# Fitting a nanobody to a PilZ domain

How can a binder cover exposed hydrocarbon while satisfying the polar groups around it? This site on a PilZ domain-containing protein from Hyphomicrobiales poses that problem: its strands display leucine and isoleucine beside histidines, with charged side chains nearby.

Target sequence: MEPARTPVERRLSNRTRCSHLAEIKIGANVTIHAIVKDLSGGGAKIQLPRDAWMPRSFVLSIPDKLLYQQAICRWRRGDFAGLEFVADQP

Starting nanobody: DVQLVESGGGVVQPGGSLRLSCVASGYTSGFLFMGWYRQAPGKEREKVAHITGDGDTYYADSAKGRFTISRDESKNTVYLQMNSLRPEDTAAYYCRAIVRGSIRDYWGQGTLVTVSS

The predicted pose of the binder on its target:
Amino acid sequence: MEPARTPVERRLSNRTRCSHLAEIKIGANVTIHAIVKDLSGGGAKIQLPRDAWMPRSFVLSIPDKLLYQQAICRWRRGDFAGLEFVADQP
Amino acid sequence: DVQLVESGGGVVQPGGSLRLSCVASGYTSGFLFMGWYRQAPGKEREKVAHITGDGDTYYADSAKGRFTISRDESKNTVYLQMNSLRPEDTAAYYCRAIVRGSIRDYWGQGTLVTVSS
Repeated sequence: MEPARTPVERRLSNRTRCSHLAEIKIGANVTIHAIVKDLSGGGAKIQLPRDAWMPRSFVLSIPDKLLYQQAICRWRRGDFAGLEFVADQP
Repeated sequence: DVQLVESGGGVVQPGGSLRLSCVASGYTSGFLFMGWYRQAPGKEREKVAHITGDGDTYYADSAKGRFTISRDESKNTVYLQMNSLRPEDTAAYYCRAIVRGSIRDYWGQGTLVTVSS
């Protein structure tokens, strides 16, 4: 029996305001910290210093939510960045 | 550079209260994040509560309704008011901070809280 998508899974794409600590892991040795301000099934808005370096593509870890997602930075503006969650590369 | 100093730990009876303080020195730009974590013997370190630079708060389920995090923005100090303490709250309590303009986190050395009769 295969799991099916539920109405709850569709509503998880709605944005939810939050204040979770996020970790942007770059290889084995570097972690950049940010604060998640909005979270949905498809992406997140994060806050980090405008001069902090961040790659375009990375794994986003949100320990409070047990979330570990490949993400792409779609935009950066001021102390904020918009992220899209993407599937793992084939 | 930033140093975090915790205080306010001690021994209390079940049902008692303590207020922990974490003072950050060596930095004045404010914080993106300050939080309290704890580690009991034989257990993994766990988050208790945090407050962000914008004032948003988060509480672990074990802390909700009993603990309150707050900050004095003018003094780079965060507090954890712990009420209705229970023996399972016995742990070393650690302050963690991420300051504005830094990509790393900072940890204090901890303050011990013991709840026993």

All structures and outcomes here are computed, so every gain or loss in binding is a prediction rather than a measurement. Residues are numbered sequentially along each chain, not by an antibody scheme. Each mutant is made from, and compared with, the best design so far.

## 1. What does H50T/Y58R do to CDR2?

The binder's His50 hydrogen-bonds to target Ser19, and its Tyr58 lies against target His20 and Asp64. Replacing both brings a predicted loss. The mutant has no reliable pose, and neither mutation can be blamed individually.

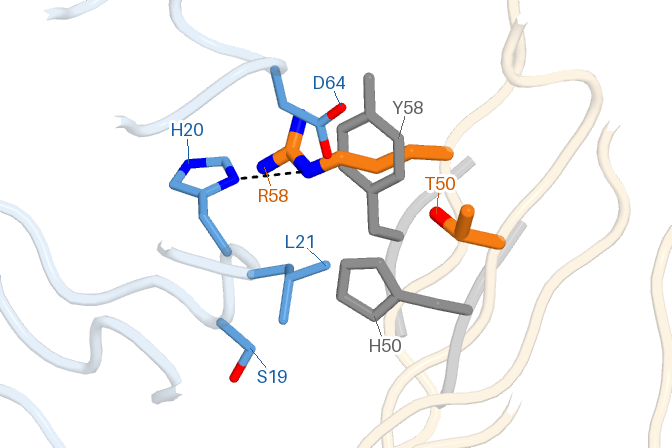
H50T/Y58R near target Ser19, His20, Leu21 and Asp64, with old side chains gray, new ones orange and target residues blue. These views use one predicted model apiece and draw its polar contacts as dashes; only those that persist from model to model count as bonds in the text.

## 2. How does Y58K fare?

Lysine replaces the ring that rests on target His20 and Asp64. The result is a predicted loss, with no dependable pose. A positive charge near Asp64 apparently cannot make up for the ring's packing.

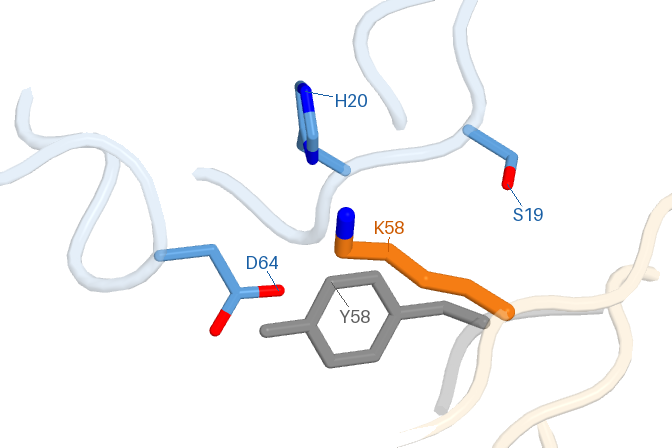
Y58K near target Ser19, His20 and Asp64.

## 3. What follows from L32V/D105N?

The binder's Leu32, in CDR1, grazes target Ile35 and Pro49, while Asp105, in CDR3, packs against target His33. Shortening one and neutralizing the other gives a predicted loss. The binder's placement becomes uncertain, leaving the cause unresolved.

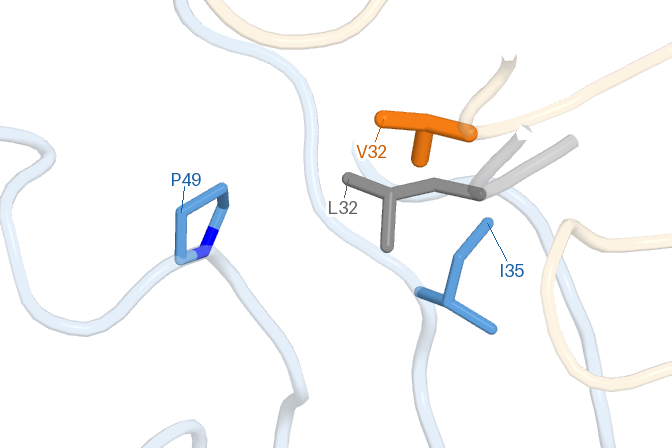
L32V beside target Ile35 and Pro49.

## 4. What is the effect of D56F/R96T?

The binder's Asp56 touches target Ser19 and forms a salt bridge with Lys37; its Arg96 hydrogen-bonds to target His33. A predicted loss follows, without a trustworthy pose. Giving up either polar link could explain it.

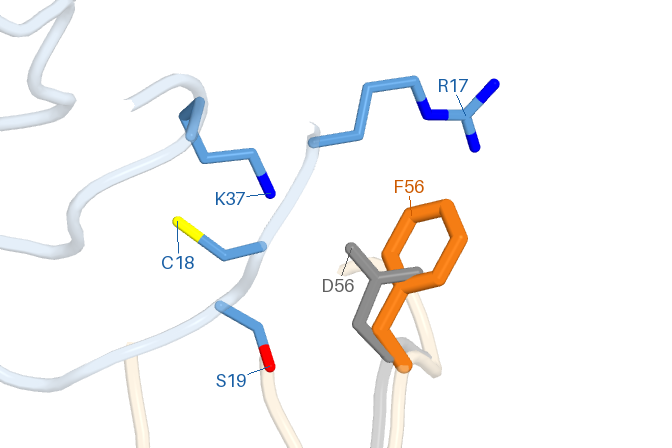
D56F, laid onto the earlier design's pose, near target Arg17, Cys18, Ser19 and Lys37.

## 5. How does L32F change the fit?

Leu32 only brushes target Ile35 and Pro49. Phenylalanine yields a predicted gain, and this mutant becomes the best design so far. The ring packs against target Ala34, Ile35, Gln47 and Leu48, probably burying enough surface to outweigh the loss of one hydrogen bond from the binder's His50 to target Ser19.

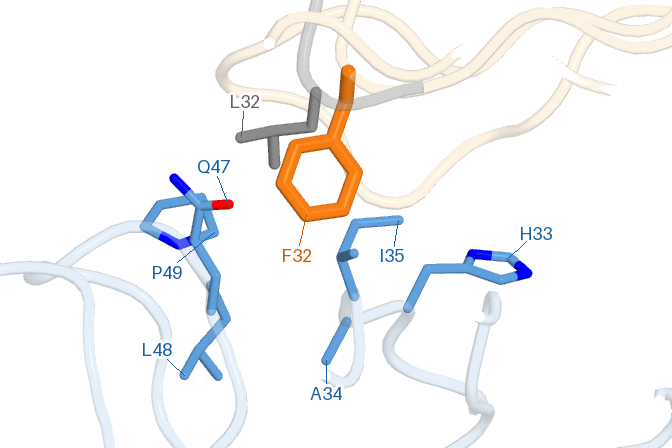
L32F among target Ala34, Ile35, Gln47, Leu48 and Pro49.

## 6. What happens with H50N/Y58N?

His50 still bonds to the backbone of target Ser19, and Tyr58 covers target His20 and Asp64. Two asparagines produce a predicted loss. Both bond to the Ser19 backbone, and Asn58 also bonds to His20. These polar contacts may not repay the cost of shedding water and losing ring packing.

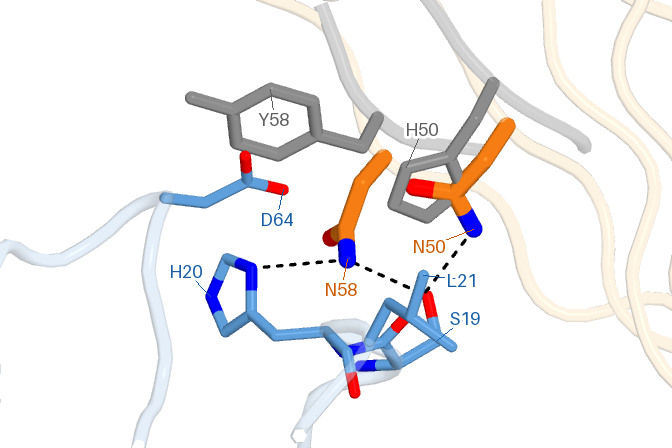
H50N/Y58N near target Ser19, His20, Leu21 and Asp64.

## 7. What does T52F do?

The binder's small Thr52, in CDR2, sits against target Ile35. Phenylalanine causes a large predicted loss, and no convincing pose emerges. The ring may lack room among its present neighbors.

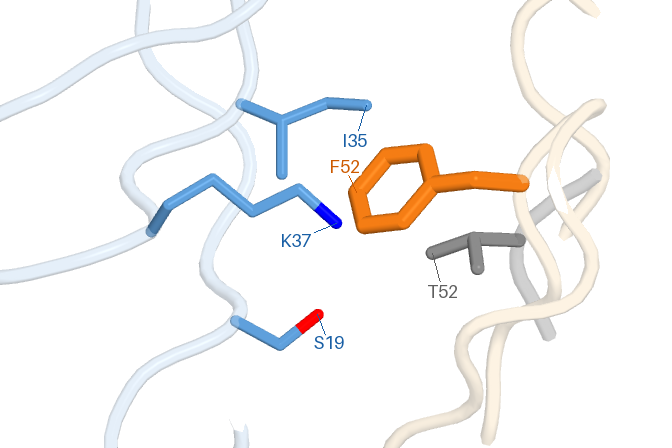
T52F near target Ser19, Ile35 and Lys37.

## 8. What difference does F33L make?

The binder's Phe33 rests on target Leu21. With leucine, predicted binding is about unchanged, and Phe33 stays. Leu33 keeps that contact, suggesting that it needs no aromatic ring. Elsewhere, the binder's Phe32, His50 and Asp54 add contacts with target His33, His20 and Gln47, respectively.

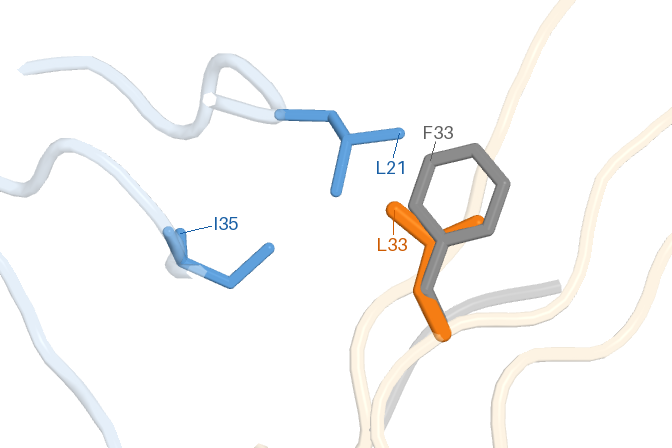
F33L beside target Leu21 and Ile35.

## 9. What comes of T52F/Y58S?

Thr52 touches target Ile35, while Tyr58 touches target His20 and Asp64. Together the mutations give a predicted gain, and both are carried forward. Phe52 spans target Ser19, His20 and Ile35, whereas Ser58 scarcely reaches Asp64.

Since T52F alone fared badly, shrinking position 58 plausibly makes room for the ring, though Y58S is never tested alone. Other contacts shift too: the binder's His50 trades its bond to target Ser19 for packing on Leu21, Asp56 bonds to Ser19, Arg100 pairs with target Asp79, and Phe32 leaves target Ala34 and Ile35.

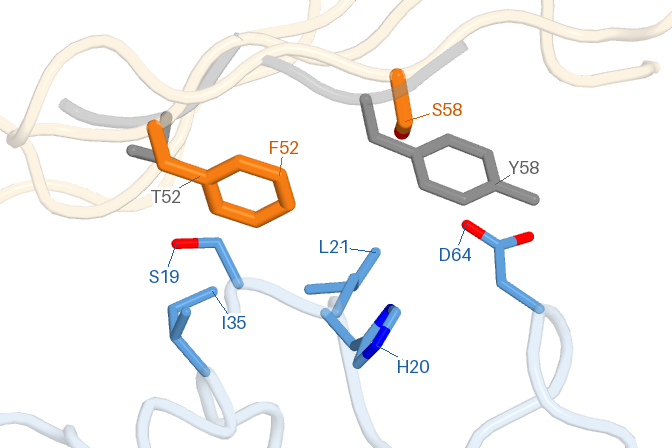
T52F/Y58S among target Ser19, His20, Leu21, Ile35 and Asp64.

## 10. How does D56L/R96H fare?

The binder's Asp56 and Arg96 hydrogen-bond to target Ser19 and His33, respectively. The predicted loss is large, and the pose is unresolved. As with D56F/R96T, at least one of these polar side chains seems important, but paired mutations cannot show which.

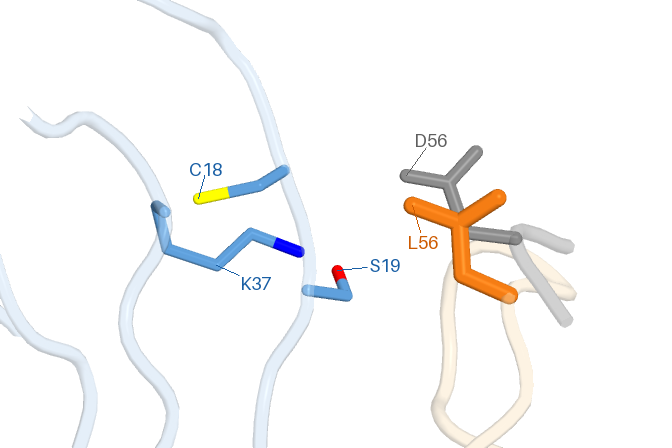
D56L near target Cys18, Ser19 and Lys37.

## 11. What does D105T change?

The binder's Asp105 now makes only glancing contact with target His33. Threonine brings neither a predicted gain nor a loss, so aspartate remains. Thr105 does hydrogen-bond to His33, but that bond may merely replace one with water.

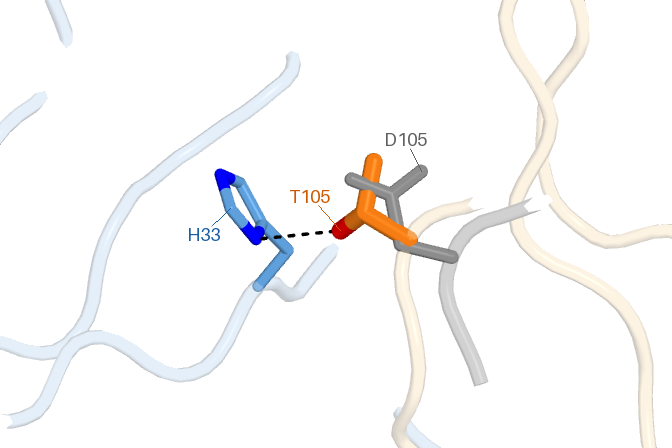
D105T beside target His33.

## 12. What is the effect of F52G?

Glycine removes the ring lying across target Ser19, His20 and Ile35. A large predicted loss results, with no credible pose. The likely causes are an emptied space at the interface and a more flexible loop.

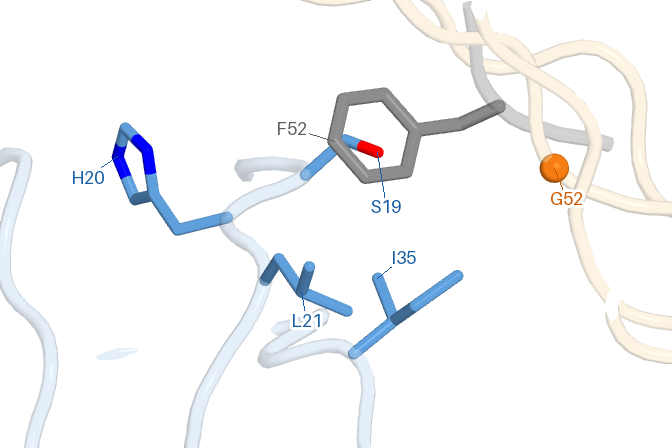
F52G near target Ser19, His20, Leu21 and Ile35.

## 13. What happens when F32L restores leucine?

Phe32 now contacts target Gln47, Leu48, Pro49 and Asp79. Predicted binding holds roughly level, and phenylalanine is retained. Leu32 packs only against Gln47, so the contacts do not explain the tie. The ring's earlier advantage may matter less after the CDR2 mutations.

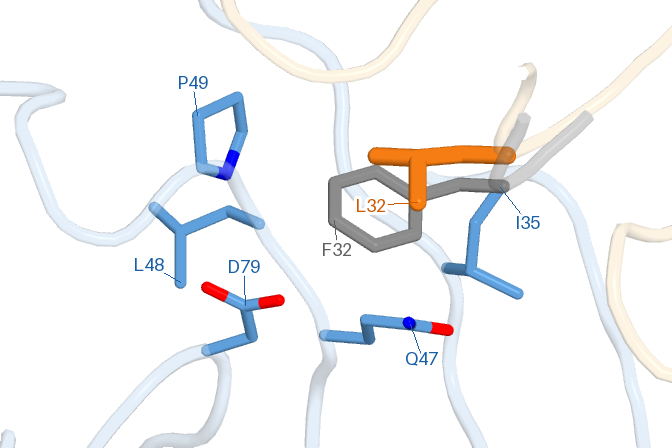
F32L among target Gln47, Leu48, Pro49 and Asp79.

## 14. How does F52M compare?

Methionine puts a flexible hydrophobic chain where the ring meets target Ser19, His20 and Ile35. This mutant shows a large predicted loss and cannot be placed reliably. With Ser58 present, the site seems to need a broad, rigid shape as well as hydrophobicity.

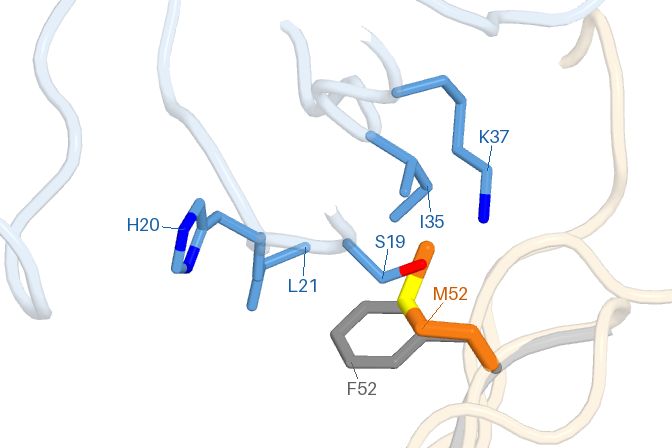
F52M, laid onto the earlier design's pose, near target Ser19, His20, Leu21 and Ile35.

## 15. What follows from D54F?

The binder's Asp54, in CDR2, forms a salt bridge with target Lys37. Phenylalanine leads to a large predicted loss and an uncertain pose. It probably deprives the lysine of its partner while crowding a polar spot.

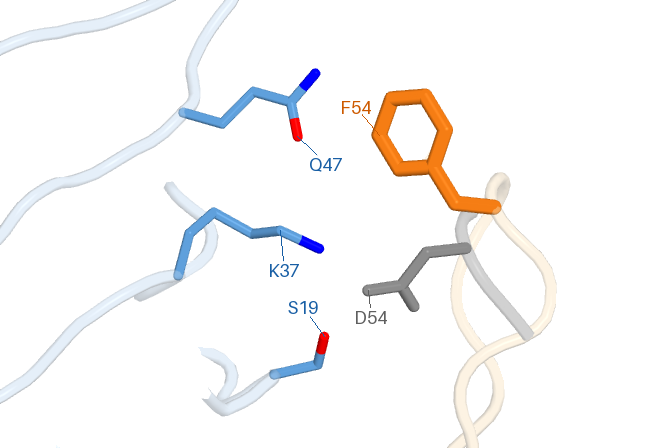
D54F near target Ser19, Lys37 and Gln47.

## 16. What does F33V/D54N do?

Phe33 packs against target Leu21 and Ile35, and Asp54 pairs with target Lys37. Again the predicted loss is large. Val33 hardly reaches Leu21, and Asn54 just skims Ser19 and Lys37. The binder's Phe32 and Ile98 gain packing, but Arg100 loses target Asp79 and Ile103 loses target Ala52. Reduced reach, lost charge or both could be responsible.

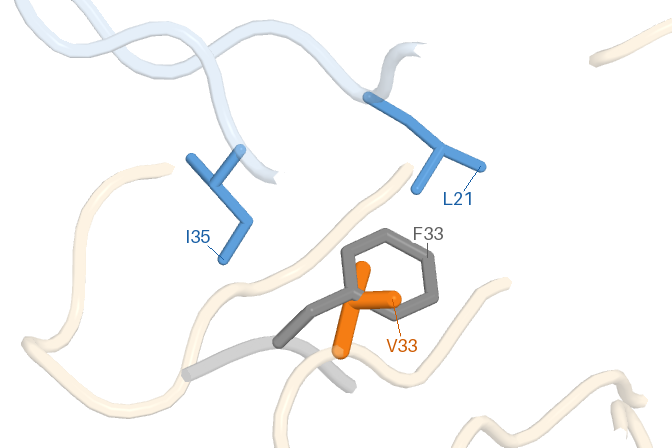
F33V beside target Leu21 and Ile35.

## 17. How does I103F alter the interface?

The binder's Ile103, in CDR3, touches target Ala52. Enlarging it gives a predicted loss. Phe103 reaches target Ile32, Leu48, Pro49 and Ala52, yet three other links disappear: Phe33 to target Ile35, Arg96 to target His33 and Arg100 to target Asp79. The ring may win its contacts by displacing the rest of the binder.

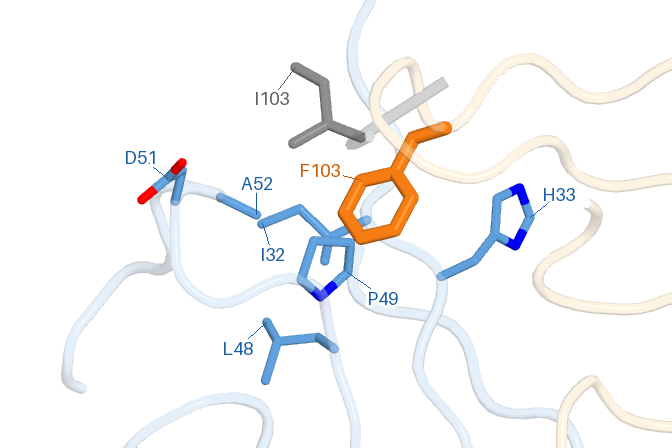
I103F among target Ile32, Leu48, Pro49 and Ala52.

## 18. What comes of V99F?

The binder's Val99, in CDR3, lightly touches target Pro49. Phenylalanine delivers a predicted gain and is kept. It makes no consistent contact with the target, so the contacts do not explain the result; an effect on loop shape is one possibility.

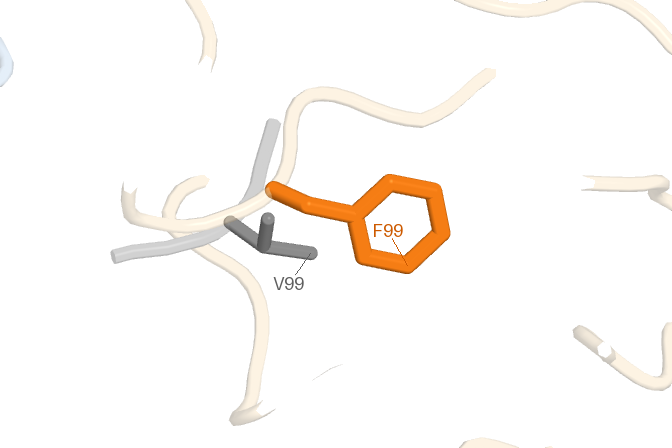
V99F, with no target residue close enough to be drawn.

## The best design

The best design overall carries L32F/T52F/Y58S/V99F. Its predicted gain over the start is large, and the modelled interface is moderately confident.

Final nanobody: DVQLVESGGGVVQPGGSLRLSCVASGYTSGFFFMGWYRQAPGKEREKVAHIFGDGDTSYADSAKGRFTISRDESKNTVYLQMNSLRPEDTAAYYCRAIFRGSIRDYWGQGTLVTVSS

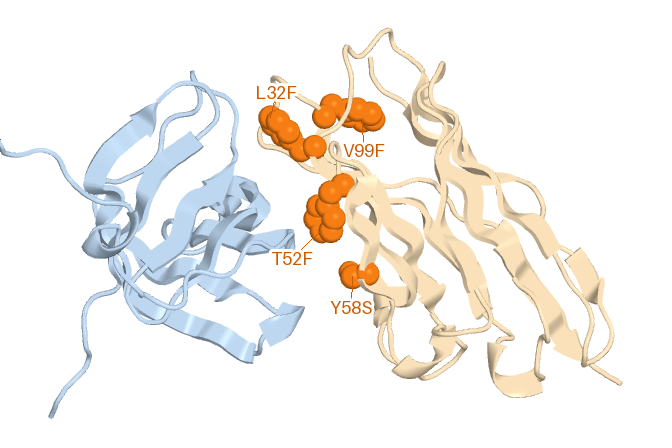
The whole final complex, with the target pale blue, the binder pale orange and side chains that differ from the start as orange spheres.

## What does this target want from a binder?

The predictions favor a hydrophobic center around target Leu21 and Ile35. Phenylalanine at binder position 52 covers target Ser19, His20 and Ile35, but is favored only alongside the small Ser58. Positions 32 and 33 supply further packing, and each tolerates leucine in the setting tested. Phe99 helps for reasons that remain unclear.

Around this center, the predictions favor complementary polar groups. The binder's Asp54 pairs with target Arg17 and Lys37, and its Asp56 with Arg17 and Ser19. Target His33 hydrogen-bonds to the binder's Arg96 and the backbone of Ile103. Binder Arg100 and Lys47 pair with target Asp79 and Asp64, although neither is tested by mutation.

The predictions argue against glycine or methionine at 52, phenylalanine at 54 or 103, a positive charge replacing Tyr58, and replacing Asp56 and Arg96 together. Added contacts do not guarantee a predicted gain, so judge each side chain by what it lets its neighbors keep.